# Nanobody mutations against bacterial ribosome-binding factor A

Target, ribosome-binding factor A: MARIRIGRLESELTKIITRTISAKLRDKNLAFITIRNLELSNDMSYAKIFYTFIGKMNKKNVQTALEKSSGVFKSEIAKAKFMRKIPNLIFQFDDISEKTRSLDDIFEKIHAEQDKNENT

Starting nanobody binder, numbered sequentially along its chain: QVQLVESGGGLVQAGGSLRLSCAASGSTSGINRMGWYRQAPGKERELVAAIILSVGRTYYADSVKGRFTISRDNAKNTVYLQMNSLKPEDTAVYYCAAQREYDPIGYWGQGTQVTVSS

The predicted pose of the binder on its target:
């Protein structure tokens, strides 16, 4: 099915982009970037790449660093040889840190209380 | 759950040096990014230095390049920040941060105070 194949391509693209950031890119703005989600267009001409970061970073500098790295990303995707045409990459910031931070605080408190109760 | 413990902060005169340590403990499997942020009173927390543990790649804020060096001891899950030629502008609480590569959740230490007197 076309939808199942697209999902597999999206997973492979996500892995390649994430590993490229860690292994090849030297821009400090990308040191703590996480790729959250990737959506490949139906004709595979474009990939929307949703990212977030921890800490306080200038969103424009992060966006620019990702866009300037597009050639490196495309080169790594081409080397994997699982797509005939390499999609254009569109990076979009997804600020889930505010939402997940609240949940993380709750989970950390629950875990700390459970640990102390077990020890006492 | 990952705990980060910073040490090595303190009071130092301008031009002096300090070495910060950050030891990671607990469920540290998969941690691939570690680094240092700092926050001065009334300012936002900013990246100082970072290291990608798997490849040893380092990053520095422009304001600290040539003065600060981040390094690691993978056998002990510990990173260090060697701070030389310290300036009063470096005065801040320094926080250790750690993150797994595919996980948006980051871990933070409690911070260590660095005060640089003129």
């Amino acid at each position: 099915m076309a939808r199942i194949r697209i999902g597999r391509l999206e997973s492979e693209l996500t892995k390649i982009i994430t590993r490229t950031i860690s292994a090849k890119l030297r821009d400090k703005n990308l040191a703590f970037i996480t790729i959250r989600n990737l959506e490949l267009s139906n004709d595979m001409s474009y990939a929307k790449i949703f990212y977030t970061f921890i800490g306080k970073m200038n969103k424009k500098n992060v966006q620019t660093a990702l866009e300037k790295s597009s050639g490196v990303f495309k080169s790594e995707i081409a080397k994997a040889k699982f797509m005939r045409k390499i999609p254009n990459l569109i990076f979009q910031f997804d600020d889930i840190s505010e939402k997940t931070r609240s949940l993380d605080d709750i989970f950390e408190k629950i875990h700390a209380e459970q640990d102390k109760n077990e020890n006492t | 759950q990952v705990q980060l413990v910073e040490s090595g902060g303190g009071l130092v005169q301008a031009g002096g040096s300090l070495r910060l340590s950050c030891a990671a403990s607990g469920s540290t499997s998969g941690i691939n990014r570690m680094g240092w942020y700092r926050q001065a009173p009334g300012k936002e927390r900013e990246l100082v230095a970072a290291i990608i543990l798997s490849v040893g790649r380092t990053y520095y804020a422009d304001s600290v390049k040539g003065r600060f060096t981040i390094s690691r001891d993978n056998a002990k899950n510990t990173v260090y920040l060697q701070m030389n030629s310290l300036k009063p502008e470096d005065t801040a609480v320094y926080y250790c941060a750690a993150q797994r590569e595919y996980d948006p959740i980051g871990y933070w230490g409690q911070g260590t105070q660095v005060t640089v007197s003129s």

The structures and binding effects described here may be plausible, but all are computed rather than measured.

## Round 1: N32L

If the binder carried N32L, would its predicted binding get stronger?

Result: No, it would weaken sharply. Binder Asn32, in CDR1, has no steady target contact, yet with leucine there the complex cannot be modelled reliably. The contacts do not explain the loss.

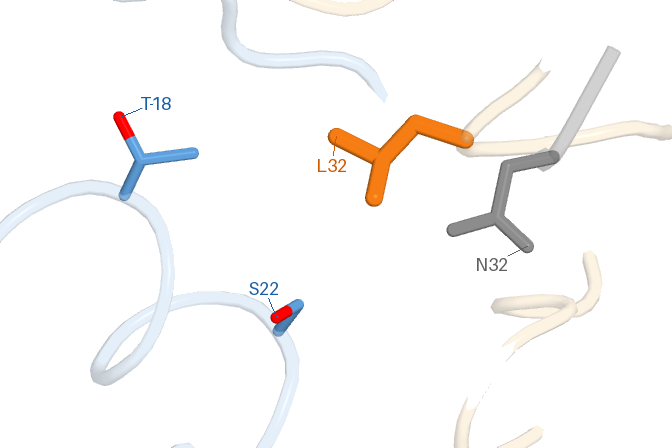
N32L near target Thr18 and Ser22, with the old side chain gray, the new one orange and target residues blue. Dashes in these pictures mark polar contacts in a single prediction; some don't hold up in repeat predictions, and the text doesn't count them.

## Round 2: T28I

What is the predicted effect of T28I on binding?

Result: Neutral. Neither threonine nor isoleucine at this CDR1 position touches the target steadily. Elsewhere, binder Arg57 gains a hydrogen bond to the backbone of target Ser22, and binder Trp108 meets target Ile54, without evident benefit. The starting design remains the parent sequence.

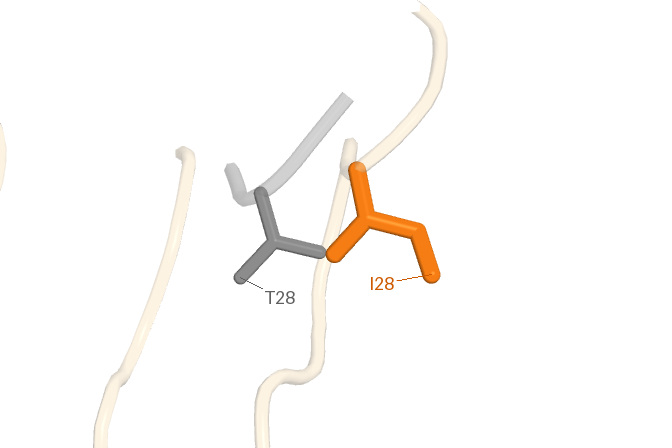
T28I, with no target residue close enough to draw.

## Round 3: G35S/I105V

Should G35S/I105V go forward into affinity maturation?

Result: No; it seems to undermine predicted binding severely. Binder Gly35 in CDR1 only grazes target Phe32, as Ile105 in CDR3 does target Thr100. The variant has no dependable binding arrangement, and these faint contacts do not reveal why.

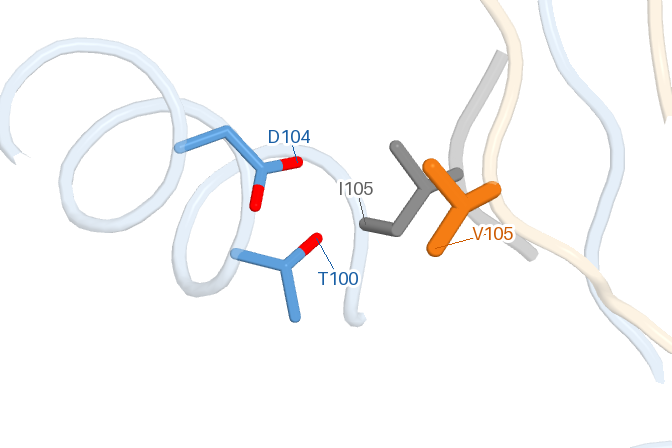
I105V overlaid on the parent pose, near target Thr100 and Asp104.

## Round 4: M34Q/A50Y

Would a binder carrying M34Q/A50Y be expected to bind more tightly?

Result: No, far more weakly. Binder Met34 in CDR1 brushes target Phe32, while Ala50 in CDR2 sits against it. The variant cannot be placed with confidence. Tyrosine may crowd the space that alanine leaves for the target's ring, though glutamine could also contribute.

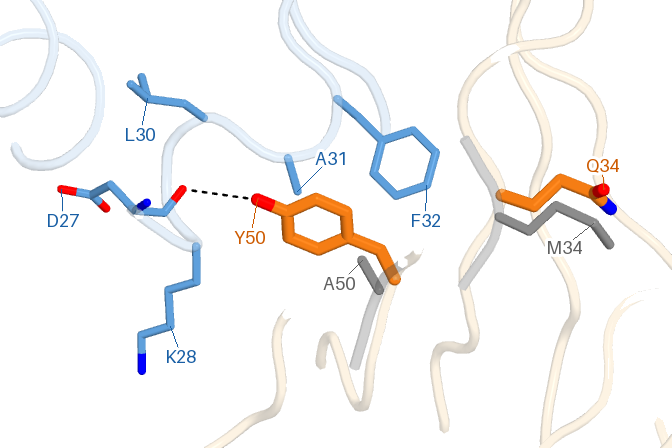
M34Q/A50Y with target Asp27, Lys28, Ala31 and Phe32.

## Round 5: I52S/R57I

What is the forecast for binding with I52S/R57I?

Result: Negative, and strongly so. In CDR2, binder Ile52 lightly touches target Ser22 and Ala31. Binder Arg57 hydrogen-bonds to the backbone of target Ala23 and lies against target Lys24 and Arg26. Shortening both side chains may leave this surface poorly covered, and no convincing complex emerges.

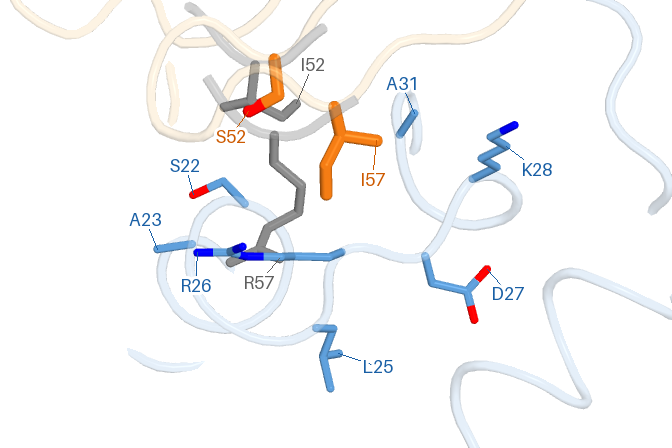
I52S/R57I with target Ser22, Ala23, Arg26 and Ala31.

## Round 6: D103K/P104L

Does D103K/P104L belong in the next round?

Result: No; modelled binding suffers badly. In CDR3, binder Asp103 skims target Thr34, and Pro104 rests on target Thr34, Arg36 and Ile96. The variant's placement is uncertain. Losing proline's rigidity, or adding positive charge near target Arg36, could be responsible.

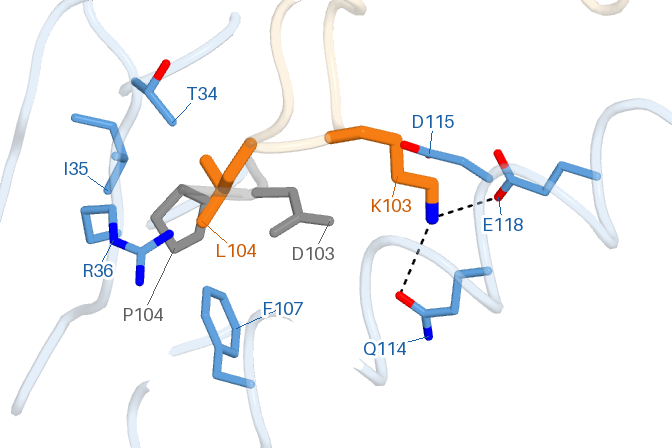
D103K/P104L with target Thr34, Ile35 and Arg36.

## Round 7: R33Y

If the binder carried R33Y, would predicted binding improve?

Result: No, it would fall steeply. Binder Arg33 in CDR1 lies against target Phe32 and hydrogen-bonds to the backbone of target Ile33. Tyrosine gives no reliable complex, probably because its rigid ring cannot reproduce arginine's flexible reach and hydrogen bonding.

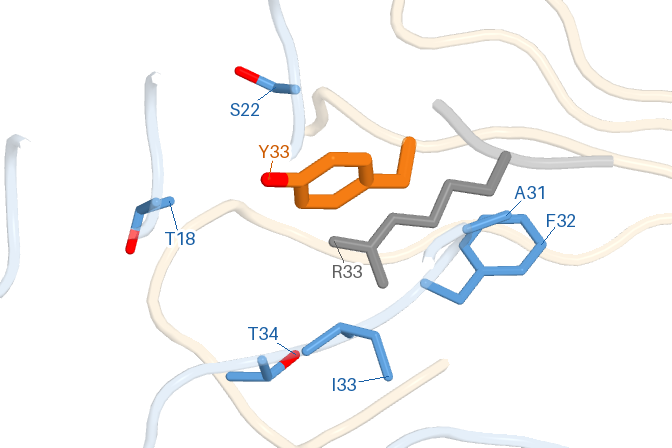
R33Y with target Ser22, Phe32, Ile33 and Thr34.

## Round 8: R33V/P104L

How is R33V/P104L expected to affect binding?

Result: Negatively, by a wide margin. Valine cannot supply binder Arg33's bond to the target Ile33 backbone, and leucine replaces the proline seated on target Thr34 and Arg36. No clear binding mode remains. Both positions also feature in earlier losses, so either mutation might be enough.

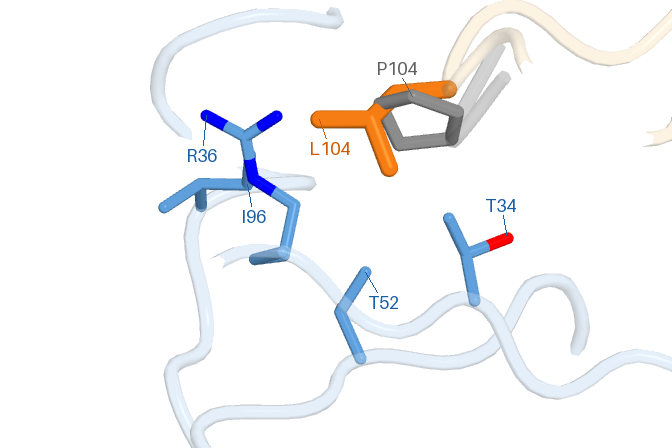
P104L overlaid on the parent pose, with target Thr34, Arg36, Thr52 and Ile96.

## Round 9: Y59I/A97M

Should Y59I/A97M be kept for affinity maturation?

Result: No; it appears to weaken predicted binding. Binder Tyr59 in CDR2 covers target Arg26, Asp27, Lys28 and Ala31 and hydrogen-bonds to the target Leu25 backbone. Binder Ala97 in CDR3 grazes target Phe32 and Ile54. The variant's position is unresolved, perhaps because isoleucine lacks a broad ring or methionine needs too much room.

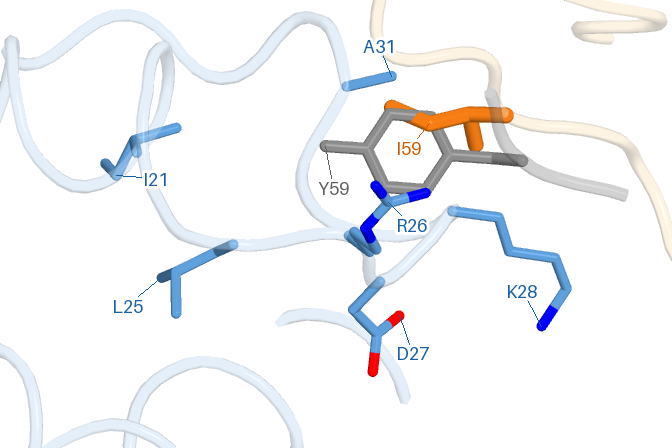
Y59I with target Leu25, Arg26, Asp27, Lys28 and Ala31.

## Round 10: A97M/Y102I

With A97M/Y102I, would the binder be predicted to hold the target more firmly?

Result: No, much less firmly. Methionine again adds bulk near target Phe32, while isoleucine replaces the binder's CDR3 Tyr102, which leans on the target helix at Thr18. No trustworthy complex forms in the model, and the two effects cannot be separated.

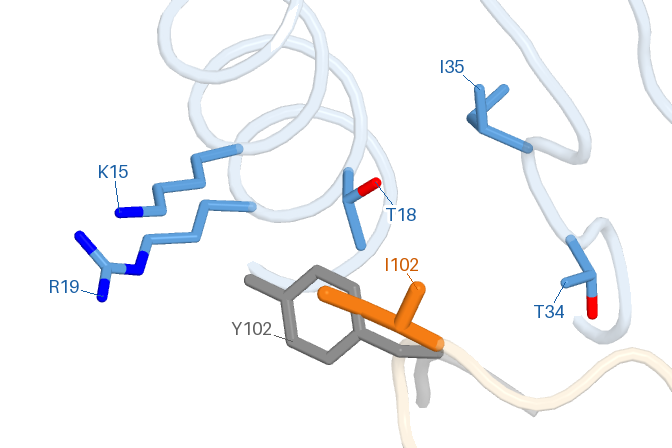
Y102I with target Lys15, Thr18 and Arg19.

## Round 11: Y59F/R100G

What is the computed effect of Y59F/R100G on binding?

Result: Positive. Binder Phe59 loses the hydrogen bond to the target Leu25 backbone but still covers target Arg26, Asp27, Lys28 and Ala31, suggesting that the ring matters more than the hydroxyl. Binder position 100, in CDR3, has no steady contact as arginine or glycine. Either mutation could account for the gain, and the pair enters the parent sequence.

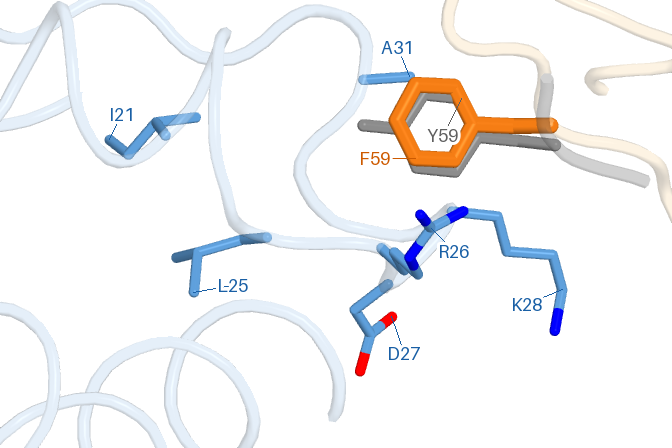
Y59F with target Leu25, Arg26, Asp27, Lys28 and Ala31.

## Round 12: A97G/Y102L

Is A97G/Y102L worth taking into affinity maturation?

Result: No; predicted binding deteriorates greatly. In the current parent sequence, binder Ala97 rests against target Phe32, and Tyr102 against target Thr18. Glycine removes the methyl group, leucine replaces the ring, and the placement becomes doubtful. Both positions may need their original shapes, although neither is tested alone.

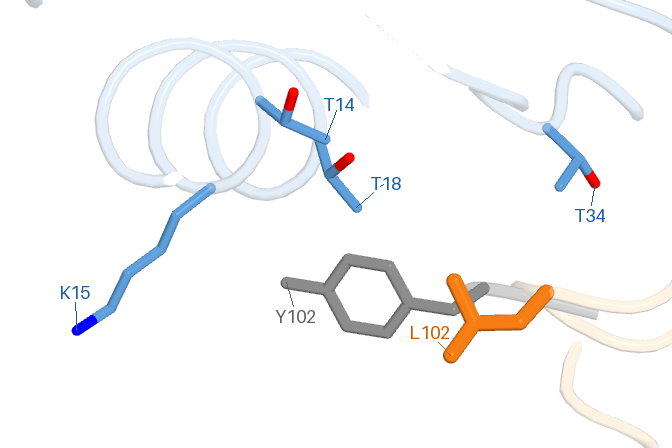
Y102L with target Thr14, Lys15, Thr18 and Thr34.

## Round 13: R57F

If the binder carried R57F, would its modelled binding get stronger?

Result: Yes, it would. Binder Arg57 bonds to the target Ala23 backbone but puts positive charge close to target Arg26. Phenylalanine gives up that bond and settles against both residues, probably relieving repulsion while offering a flat packing surface. Although binder Ala97 loses its packing against target Phe32, R57F joins the parent sequence.

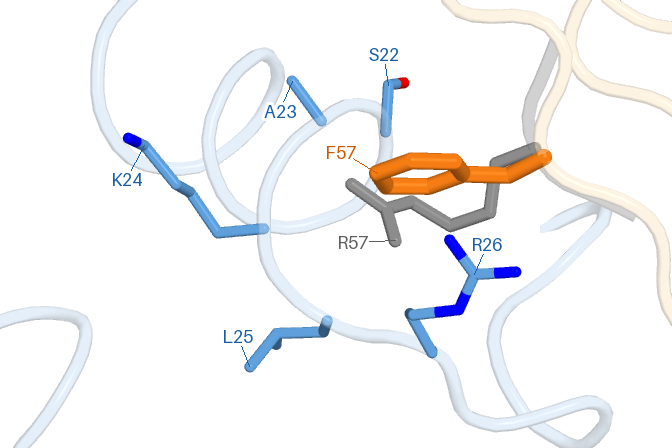
R57F with target Ala23, Lys24 and Arg26.

## Round 14: F57D/T58E

What does F57D/T58E do to predicted binding?

Result: Negative, heavily so. Binder Phe57 lies on target Ala23 and Arg26, and its CDR2 neighbor Thr58 just reaches that arginine. Two acids might seem suited to a basic patch, yet they yield no credible complex. Ring packing may count for more here than opposite charge.

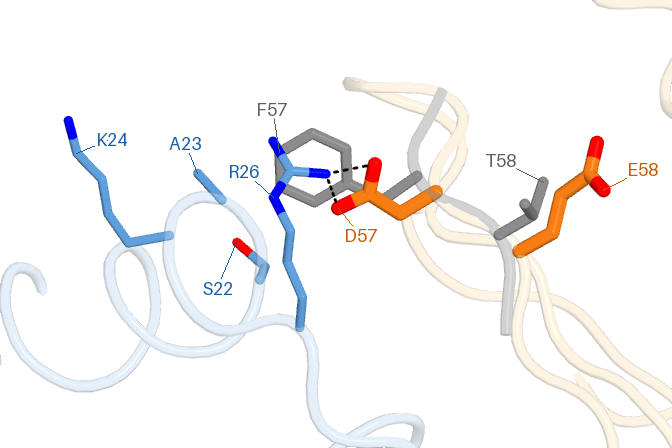
F57D/T58E with target Ser22, Ala23, Lys24 and Arg26.

## Round 15: F59K/E101Q

Should F59K/E101Q advance to the next round?

Result: No; it seems to damage computed binding severely. Lysine replaces binder Phe59 beside the positively charged target Arg26 and Lys28. Glutamine neutralizes the binder's CDR3 Glu101, which touches target Thr18 and hydrogen-bonds to target Ser22. The variant finds no clear position, possibly through repulsion, lost packing or a weaker hydrogen bond.

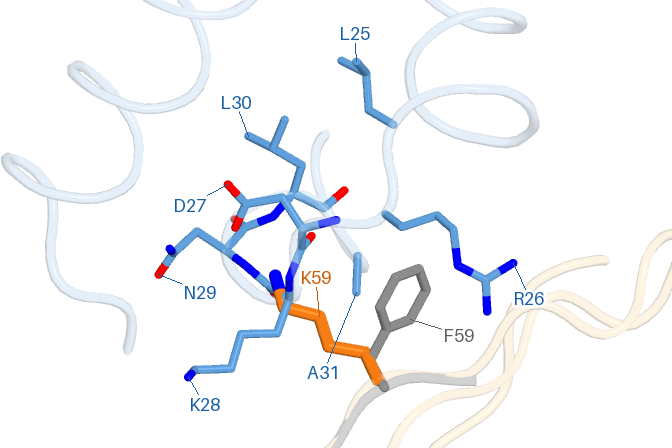
F59K overlaid on the parent pose, with target Arg26, Asp27, Lys28 and Ala31.

## Round 16: M34R

Would M34R make predicted binding stronger?

Result: No, it would stay about the same. At binder position 34, arginine only brushes target Phe32, just as methionine does, so the interface changes little. The parent sequence keeps Met34.

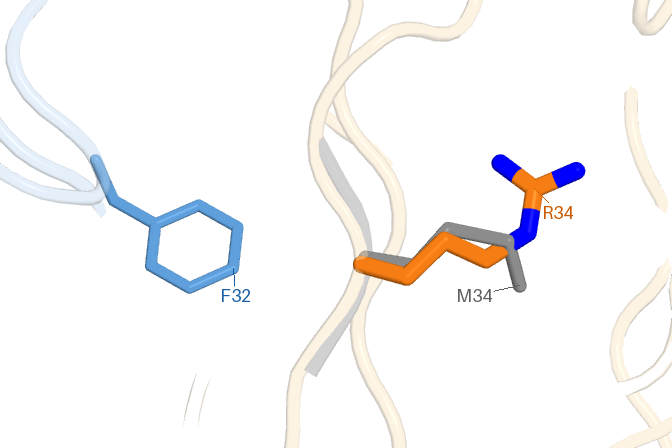
M34R with target Phe32.

## Round 17: M34R/I105N

What is the expected effect of M34R/I105N on binding?

Result: Positive. Binder positions 34 and 105 remain marginal, grazing target Phe32 and Ile54 respectively, while binder framework residue Leu47 gains contact with target Lys28. Since M34R alone is neutral, the benefit probably comes from I105N, by itself or together with Arg34, though its contacts offer no clear reason. Both mutations are kept.

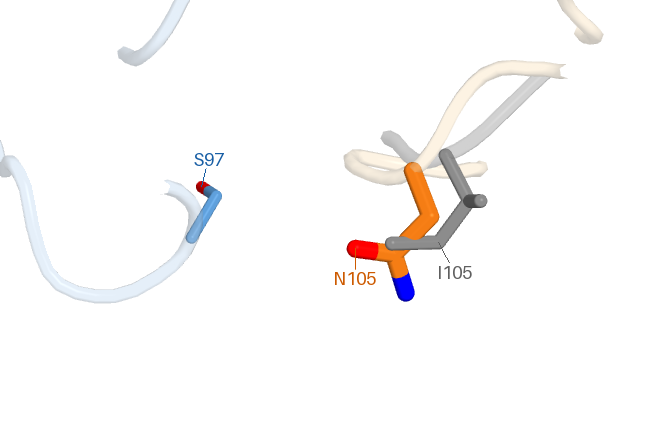
I105N near target Ser97.

## The best design

The best design combines M34R/R57F/Y59F/R100G/I105N and is predicted to bind far better than the starting nanobody, with a confidently modelled interface.

Final sequence: QVQLVESGGGLVQAGGSLRLSCAASGSTSGINRRGWYRQAPGKERELVAAIILSVGFTFYADSVKGRFTISRDNAKNTVYLQMNSLKPEDTAVYYCAAQGEYDPNGYWGQGTQVTVSS

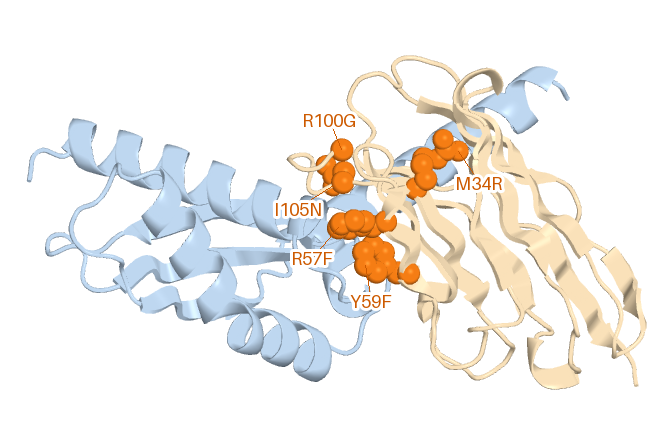
The final complex, with the target pale blue, the binder pale orange and mutated side chains as orange spheres.

## What the predictions favor for this target

Target Phe32 is the hub of the modelled interface, surrounded by binder Arg33, Tyr37, Leu47, Ala50 and Gln99. The predictions favor keeping arginine at binder position 33, where it hydrogen-bonds to target Ser22 and the Ile33 backbone. Paired mutations also hint that binder positions 50 and 97 should remain alanine.

Along target Ala23 to Ala31, the predictions favor uncharged aromatic rings at binder positions 57 and 59, with the most direct evidence for Phe57. Nearby, binder Asp62 forms a salt bridge with target Lys28, though this position is never mutated.

In CDR3, the models support keeping Glu101 and Tyr102 against target Thr18, and Asp103 and Pro104 by target Thr34, although all four are tested only in pairs. The periphery accommodates glycine at binder position 100 and asparagine at 105.

The changes to avoid, on these predictions, are replacing binder Arg33, crowding target Phe32, and trading the interface rings for aliphatic or charged side chains. Even positions without steady contacts call for caution, as the predicted loss with N32L shows.